The nanobody described here covers a patch of a bacterial DUF1795 domain-containing protein made of β-strands, a neighbouring helical stretch and several loops. Every structure, and every effect on binding, is a computer prediction rather than a measurement.

Target: MQRKKMFTKNKNKKAPLPGGTILLNKLFEMKLPPDWTDQSIYRFEGPEEDGIRHNIYLNIEHNVESGDIIEYAQKNMNAVAQELQGYEELKQGQVTLTNGIPAFEVVYKWCPVEDREVYQRVVYVLIRHTGYILTATFSKKSWKTYGPVVNKILMSFSVPRFGER

Starting nanobody: QVQLVESGGGLVQAGGSLRLSCAASGYTDNINYIGWFRQAPGKEREGVAAMNWPEGETLYADSVKGRFTISRDKGKNTVYLQMDSLKPEDTATYYCAALVLQPSVPFKQQWGQGTQVTVSS

Co-folded model of the target and the binder:
């Protein structure tokens, strides 16, 4: 009888690279030692309207201590409010993404210079101990004309299944 | 971190011109906005000119529009403020400031130490 049906309880374990961490995204993966940290910030660009190029930033924070999305979002919102000149919160609240993931949203404006307002919509997602922060930027005009399109993009955010052992 | 060093301040008569420079060093790839603030004695600090660093889009306060021009030399990581038709009201300490993107705290404002601009009539 051949080993056609080996019991897989002690399957071949892949020999990991020493100190390796696998970075996954849809285009590549790379193993990093444990003392390396992912400092990536993603920028997505949309069409230009009224002199403003639409964009979304994605920030990923690893090893978030809080398990509570409201606490995570509020701490981040407080830090941002201290940094931005002319900051005025317009709304905040819990939302549910299209795929059912719980999220927290804030909309605010701020002034890079006197007399010029920039509007931002921010969506916070916390899955286990990984925080995701999506930031979209608008002018006062483009908020009204393109805001709904960007909101659909933000609500489409998902963390697809990741590799299983 | 980003370090910002301003230069080019001084004393000038009304109607004159000055050019401020701000050299950025350190982790400059993640600058979102960079620009100039000013603060006169007894007044709140105000932003006067800014640039969206990735796009190069410029913004100006109404009080300086048409007189001040922000520009950059991306190869030197340097931002300039050309100040023309200066008025006594432009007298202030001018600060370079950069809003830097970070993974864990998405926005962090970094400040230079400031340079004095004095406009006499």
């Amino acid at each position: 009888m051949q080993r056609k049906k080996m019991f897989t309880k002690n399957k071949n374990k892949k020999a990991p690279l020493p100190g390796g961490t696998i970075l996954l995204n849809k285009l590549f993966e790379m193993k990093l030692p444990p003392d390396w940290t992912d400092q990536s910030i993603y920028r997505f660009e949309g069409p230009e309207e009224d002199g403003i190029r639409h964009n979304i930033y994605l920030n990923i924070e690893h090893n978030v201590e809080s398990g509570d999305i409201i606490e995570y979002a509020q701490k981040n919102m407080n830090a941002v409010a201290q940094e931005l000149q002319g900051y005025e919160e317009l709304k905040q609240g819990q939302v549910t993404l299209t795929n059912g993931i719980p999220a927290f949203e804030v909309v605010y404006k701020w002034c890079p210079v006197e007399d010029r307002e920039v509007y931002q919509r921010v969506v916070y997602v916390l899955i286990r101990h990984t925080g995701y922060i999506l930031t979209a930027t608008f002018s006062k005009k483009s908020w009204k004309t393109y805001g709904p399109v960007v909101n659909k993009i933000l609500m489409s955010f998902s963390v697809p299944r990741f590799g299983e052992r | 971190q980003v370090q910002l060093v301003e230069s080019g301040g001084g004393l000038v008569q009304a109607g004159g011109s000055l050019r401020l420079s701000c050299a950025a060093s350190g982790y400059t790839d993640n600058i979102n906005y960079i620009g100039w603030f000013r603060q006169a004695p007894g007044k709140e600090r105000e932003g006067v000119a800014a640039m969206n660093w990735p796009e190069g889009e410029t913004l100006y306060a109404d009080s300086v529009k048409g007189r001040f021009t922000i520009s950059r030399d991306k190869g030197k990581n340097t931002v300039y403020l050309q100040m023309d038709s200066l008025k006594p009201e432009d007298t202030a300490t001018y600060y370079c400031a950069a809003l830097v993107l970070q993974p864990s705290v998405p926005f962090k404002q970094q400040w230079g130490q400031g340079t004095q601009v004095t406009v006499s009539s």

Numbering runs sequentially along each chain and follows no antibody scheme. Residues belong to the nanobody unless marked as the target's, and CDR1, CDR2 and CDR3 are its binding loops.

## Position 109

Problem: What does Q109R, in CDR3, do to the starting design?

Solution: It ranks better and becomes the current lead. Arg109 keeps the backbone hydrogen bond that Gln109 makes to target Glu83, and adds bonds to that residue's backbone and to target Gln85. Arginine's long reach and hydrogen-bond donors probably suit this polar spot.

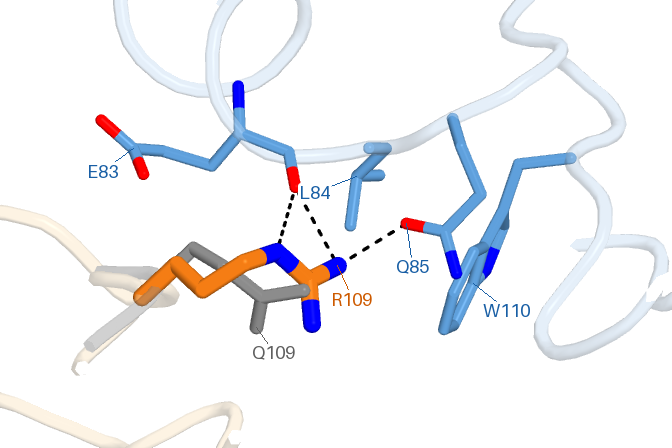
Q109R beside target Glu83 and Gln85, with the old side chain gray, the new one orange and target residues blue. The close-ups each come from a single predicted structure, whose polar contacts are dashed; only those that persist from model to model count as bonds in the text.

## Positions 54, 57, 103 and 104

Problem: How does P54Q/E57Y/P103Y/S104N, spanning CDR2 and CDR3, compare with the current lead?

Solution: The candidate ranks worse. Gln54, Tyr57 and Asn104 keep their predecessors' partners, but Tyr103 loses proline's contact with target Ile41. Elsewhere, Asn32 loses its hydrogen bond to target Tyr57, and Phe107 leaves target Leu84. No single mutation can be blamed.

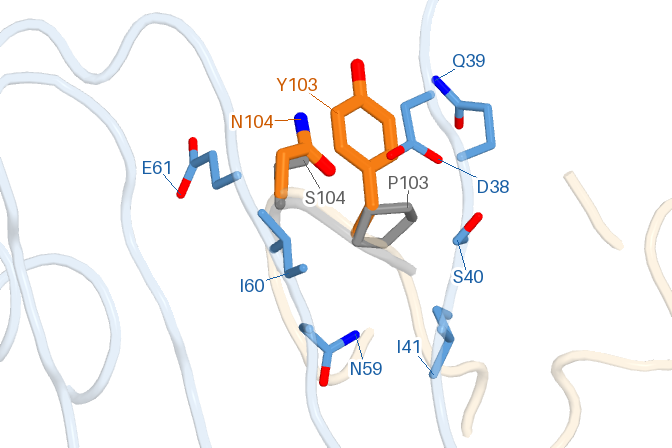
P103Y/S104N near target Gln39, Ile41 and Glu61.

## Positions 33 and 104

Problem: What happens with Y33F in CDR1 and S104R in CDR3?

Solution: This pair ranks worse. Phe33 keeps tyrosine's contacts with target Trp110 and Pro112 and adds target Val118, while Arg104 forms a salt bridge with target Glu61. Against these gains, the same Asn32 and Phe107 contacts disappear.

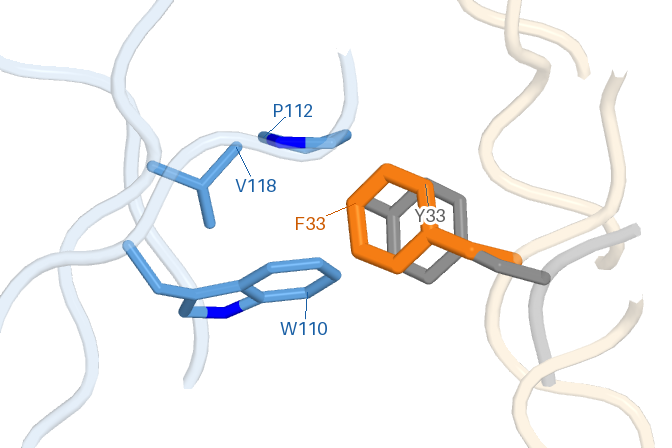
Y33F beside target Trp110, Pro112 and Val118.

## Positions 104 and 107

Problem: And if S104R comes with F107V, also in CDR3?

Solution: The ranking is about level, so the current lead stays. Arg104 again pairs with target Glu61. The smaller Val107 keeps target Val80 but loses phenylalanine's reach to target Leu84 and Gln120. Gain and loss may cancel.

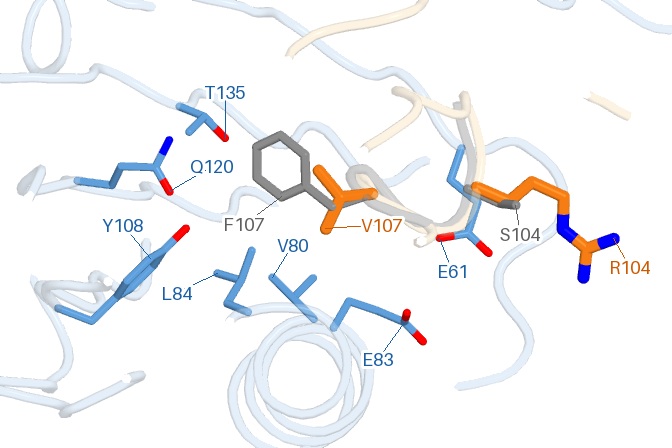
S104R/F107V near target Glu61, Val80, Leu84 and Gln120.

## Positions 32 and 104

Problem: How does N32R/S104D, in CDR1 and CDR3, fare?

Solution: It ranks much the same and is not kept. Arg32 trades asparagine's hydrogen bond to target Tyr57 for packing against it, and bonds to target Asn55 and Thr137. Asp104 puts a negative charge beside target Glu61, which may offset those additions.

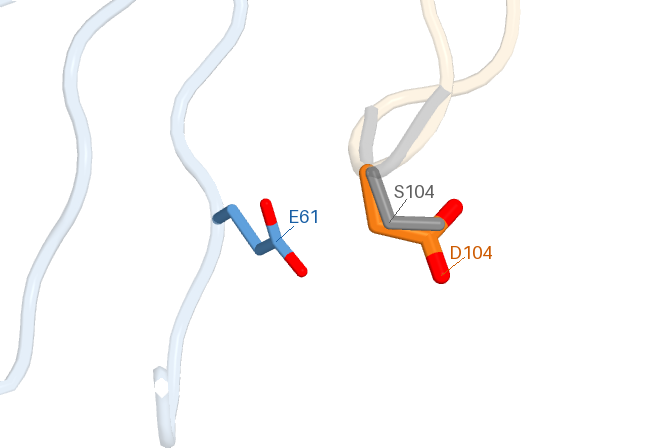
S104D beside target Glu61.

## Positions 33, 99, 104 and 107

Problem: What comes of Y33F in CDR1 with L99M/S104H/F107Y in CDR3?

Solution: The result ranks far worse, and the complex can no longer be modelled reliably. In the current lead, Tyr33, Leu99 and Phe107 cover a hydrophobic patch of target Val80, Leu84 and Trp110. Altering them together may disturb that fit.

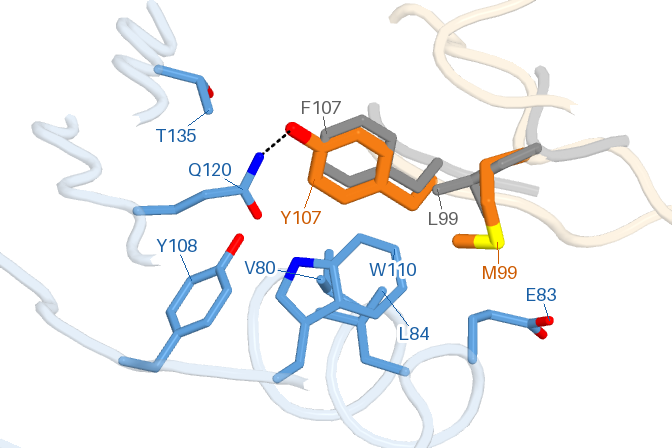
L99M/F107Y near target Val80, Leu84 and Trp110.

## Positions 30, 57, 104 and 107

Problem: Where does N30F/E57D/S104I/F107M, touching all three loops, land?

Solution: It ranks far worse. Phe30 gains contact with target Ile41, and Ile104 stays against target Glu61. However, Asp57 bonds to the backbone of target Arg53 while sitting near the like-charged target Glu48, and Met107 only grazes the patch phenylalanine covers. The repulsion or the lost packing could contribute.

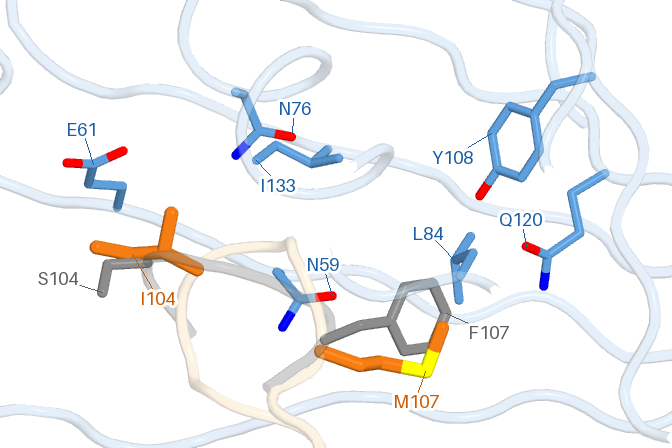
S104I/F107M near target Glu61, Leu84 and Gln120.

## Positions 99 and 104

Problem: What is the effect of L99Q/S104N in CDR3?

Solution: The candidate ranks far worse, with no dependable binding position. Leu99 normally lies against target Leu84 and Trp110, greasy neighbours for a polar glutamine. Asn104 appeared earlier in a complex that held together, so suspicion falls on Gln99.

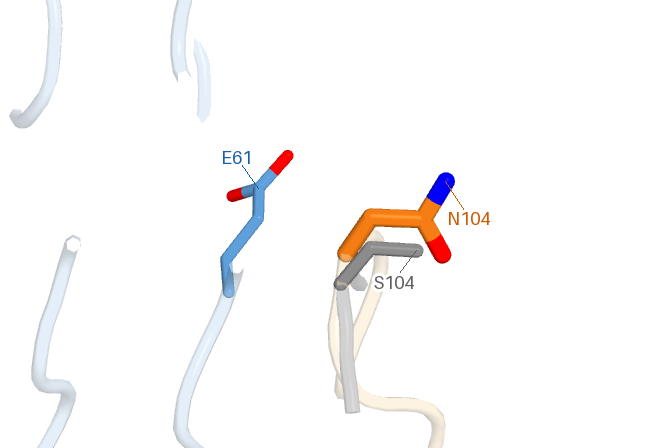
S104N beside target Glu61.

## Positions 99 and 108

Problem: How about another CDR3 pair, L99A/K108N?

Solution: This too ranks far worse and cannot be placed with confidence. Lys108 only brushes target Glu83, so losing leucine's bulk is the likelier cause. With methionine, glutamine and alanine all appearing in unsettled complexes, the site seems to favor leucine's particular shape, though none is tested alone.

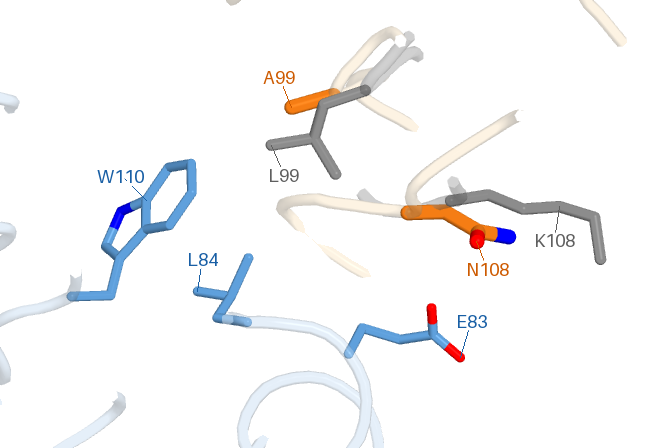
L99A/K108N near target Glu83, Leu84 and Trp110.

## Positions 52 and 54

Problem: What does N52R/P54I do in CDR2?

Solution: It ranks far better and takes over as the current lead. Asn52 has no lasting partner, whereas Arg52 lies along target Ile52 and hydrogen-bonds to the backbone of target Arg53, as Glu57 now does too. Ile54 keeps proline's contact with target Arg43.

A firmer hold on this strand plausibly explains the pair's gain. The Asn32 bond and Phe107's contact with target Leu84 vanish here as well, so those losses need not sink a design.

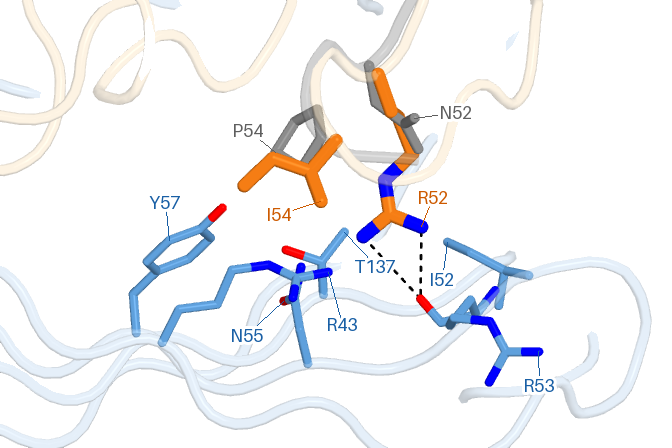
N52R/P54I beside target Arg43, Ile52 and Arg53.

## Positions 32, 103, 106 and 107

Problem: How does N32Q in CDR1 with P103V/P106Y/F107Y in CDR3 compare?

Solution: The set ranks better, and all four mutations enter the current lead. Gln32 rests against target Tyr57, which Asn32 was only skimming. Val103 has a backbone NH, unlike proline, and gains a backbone hydrogen bond to target Asn59.

Tyr106 keeps proline's contacts with target Val80 and Ile133, adds target Asn59 and Asn76, and bonds to target Thr135. Tyr107 covers target Val80 and Leu84 and bonds to target Gln120. Tyrosine's ring and hydroxyl seem to suit this partly greasy, partly polar surface, but the credit belongs to the group.

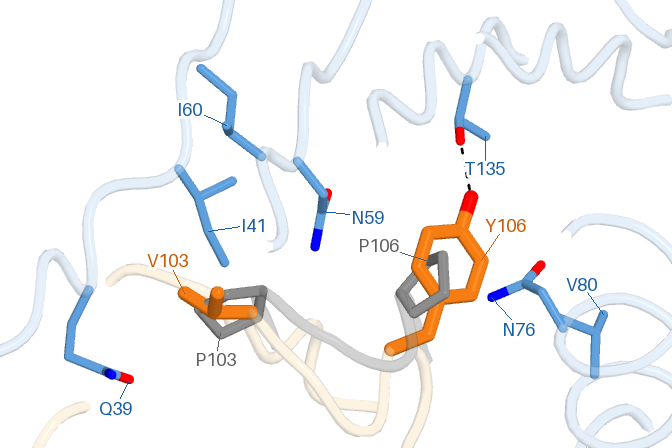
P103V/P106Y near target Asn59, Val80 and Thr135.

## Position 107

Problem: What does Y107N do on its own in CDR3?

Solution: It ranks worse. The short asparagine gives up the contacts with target Val80, Leu84 and Gln120, leaving only a glancing touch on target Glu83. This isolated mutation suggests that tyrosine's packing, its hydrogen bond or both matter here.

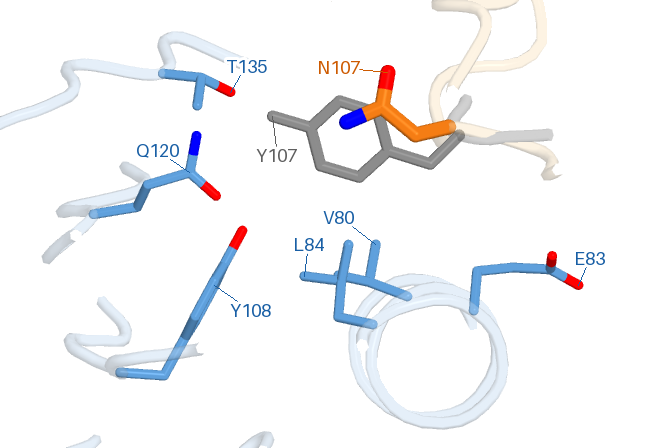
Y107N near target Val80, Glu83, Leu84 and Gln120.

## Positions 33, 55, 101 and 108

Problem: What follows from Y33I/E55D/L101F/K108G, spread across the three loops?

Solution: The candidate ranks far worse, and its placement is uncertain. It removes the Tyr33 ring, shortens the side chain that forms a salt bridge with target Arg43, and enlarges Leu101, which nestles among target Ile41, Tyr57 and Asn59. Any of these might spoil the fit.

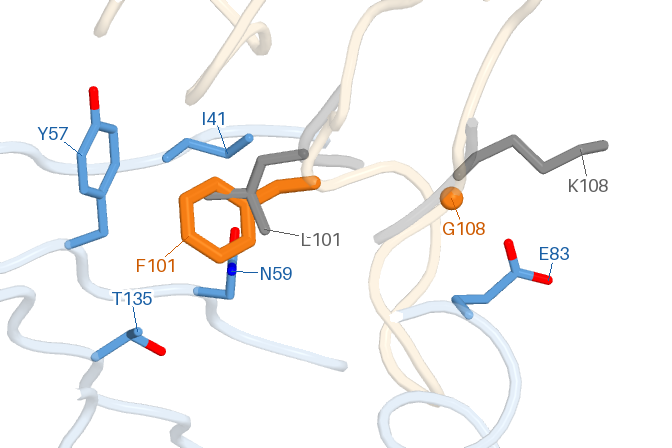
L101F/K108G near target Ile41, Tyr57, Asn59 and Glu83.

## Positions 57 and 107

Problem: How does E57K in CDR2 fare with Y107W in CDR3?

Solution: Together they rank far worse. Lys57 gains a salt bridge with target Asp50, but positions 52 and 57 both lose their bonds to the backbone of target Arg53. Trp107 keeps the hydrophobic contacts while switching its hydrogen bond from target Gln120 to target Tyr108. The rearranged CDR2 bonds may matter, though the contacts do not clearly explain so large a drop.

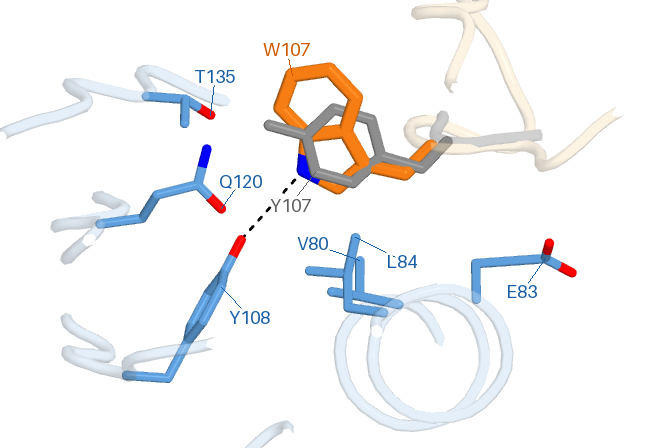
Y107W near target Val80, Leu84, Tyr108 and Gln120.

## Positions 32, 33, 59 and 101

Problem: What about Q32F/Y33M in CDR1, L59K in CDR2 and L101T in CDR3?

Solution: This ranks far worse, and no trustworthy complex emerges. Tyr33 and Leu101 both give way to smaller side chains, and a positive lysine replaces the leucine lying against target Pro112 and Arg116. Lost packing and charge repulsion are both possible causes.

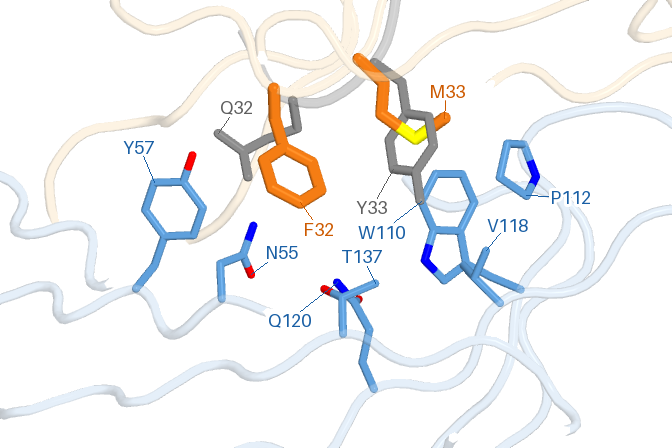
Q32F/Y33M laid onto the earlier design's pose, near target Tyr57, Trp110 and Pro112.

## Positions 33, 52, 55 and 102

Problem: Where does Y33K/R52W/E55L/Q102F, again involving every loop, end up?

Solution: It ranks far worse, with the nanobody's position unresolved. Leu55 cannot reproduce glutamate's salt bridge to target Arg43, Trp52 replaces the arginine bonded to the target backbone, and Lys33 brings charge to a hydrophobic spot. Their separate effects are unknown.

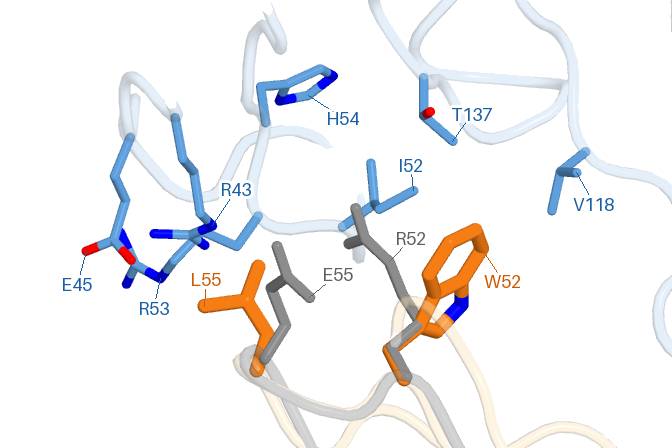
R52W/E55L laid onto the earlier design's pose, near target Arg43, Ile52 and Arg53.

## Position 50

Problem: What does the single CDR2 mutation A50I do?

Solution: It ranks far worse. Isoleucine presses against target Pro112 and Val113, which alanine scarcely reaches, and the distant Tyr106 shifts from target Asn76 toward target Thr135. The contacts alone do not explain the penalty, but the extra bulk may change how the nanobody sits.

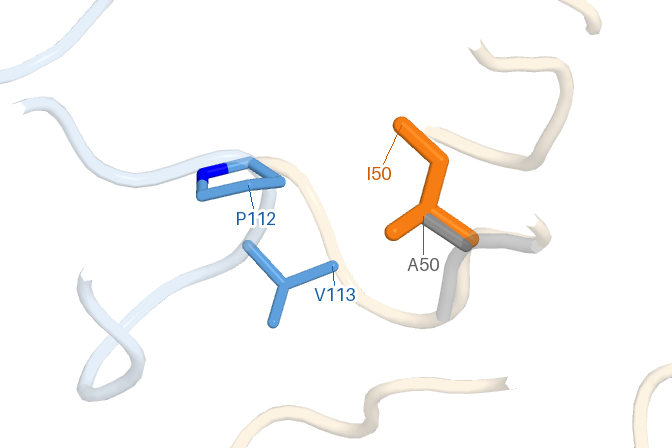
A50I beside target Pro112 and Val113.

## Positions 30 and 101

Problem: How does N30D in CDR1 with L101K in CDR3 compare?

Solution: The pair ranks far worse. Position 30 stays marginal, while Lys101 trades leucine's contacts with target Ile41, Tyr57 and Asn59 for a hydrogen bond to target Thr135. Tyr106 also loses target Asn59 and Ile133, suggesting that leucine helps seat the loop.

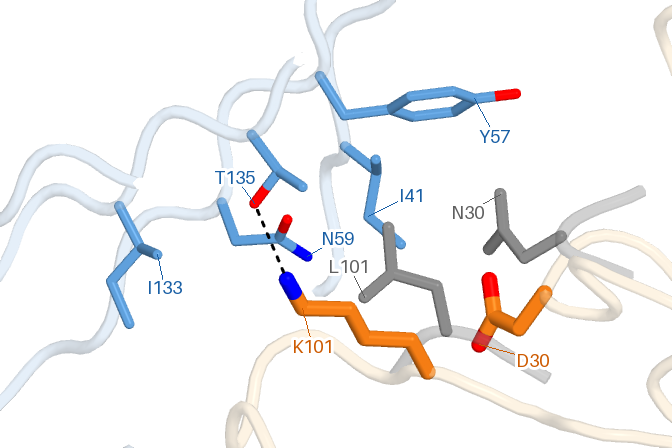
N30D/L101K near target Ile41, Tyr57, Asn59 and Thr135.

## What this target wants

The best design carries N32Q/N52R/P54I/P103V/P106Y/F107Y/Q109R. It ranks far better than the start, and its interface is predicted with confidence.

Final nanobody: QVQLVESGGGLVQAGGSLRLSCAASGYTDNIQYIGWFRQAPGKEREGVAAMRWIEGETLYADSVKGRFTISRDKGKNTVYLQMDSLKPEDTATYYCAALVLQVSVYYKRQWGQGTQVTVSS

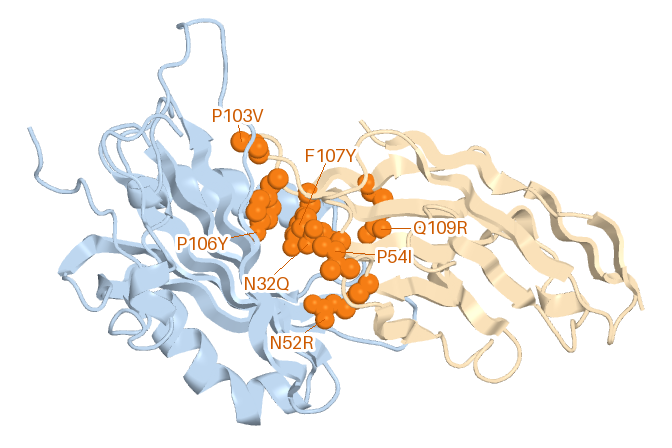
The final complex, with the target pale blue, the nanobody pale orange and side chains that differ from the start as orange spheres.

The predictions favor a hydrophobic centre, with Tyr33 and Leu99 against target Trp110, and Leu101 against target Ile41 and Tyr57. Beside it, they favor side chains that both pack and hydrogen-bond: Tyr106 and Tyr107 span target Val80 and the polar target Gln120 and Thr135, with Val103 bonding through its backbone nearby.

Around the edges, the preferred designs have Arg52 and Glu57 holding the backbone of target Arg53, Ile54 and Glu55 meeting target Arg43, and Arg109 reaching target Glu83. Framework residues Gly47 and Asp62 bond to the target's Glu114–Arg116 loop, but their importance is untested.

The predictions argue against extra bulk at position 50 and a short polar residue at 107. They also discourage replacing Tyr33, Glu55, Glu57, Leu99 or Leu101, although that evidence comes from combined mutations. New salt bridges are no guarantee: neither Arg104 nor Lys57 appears in a candidate that ranks better.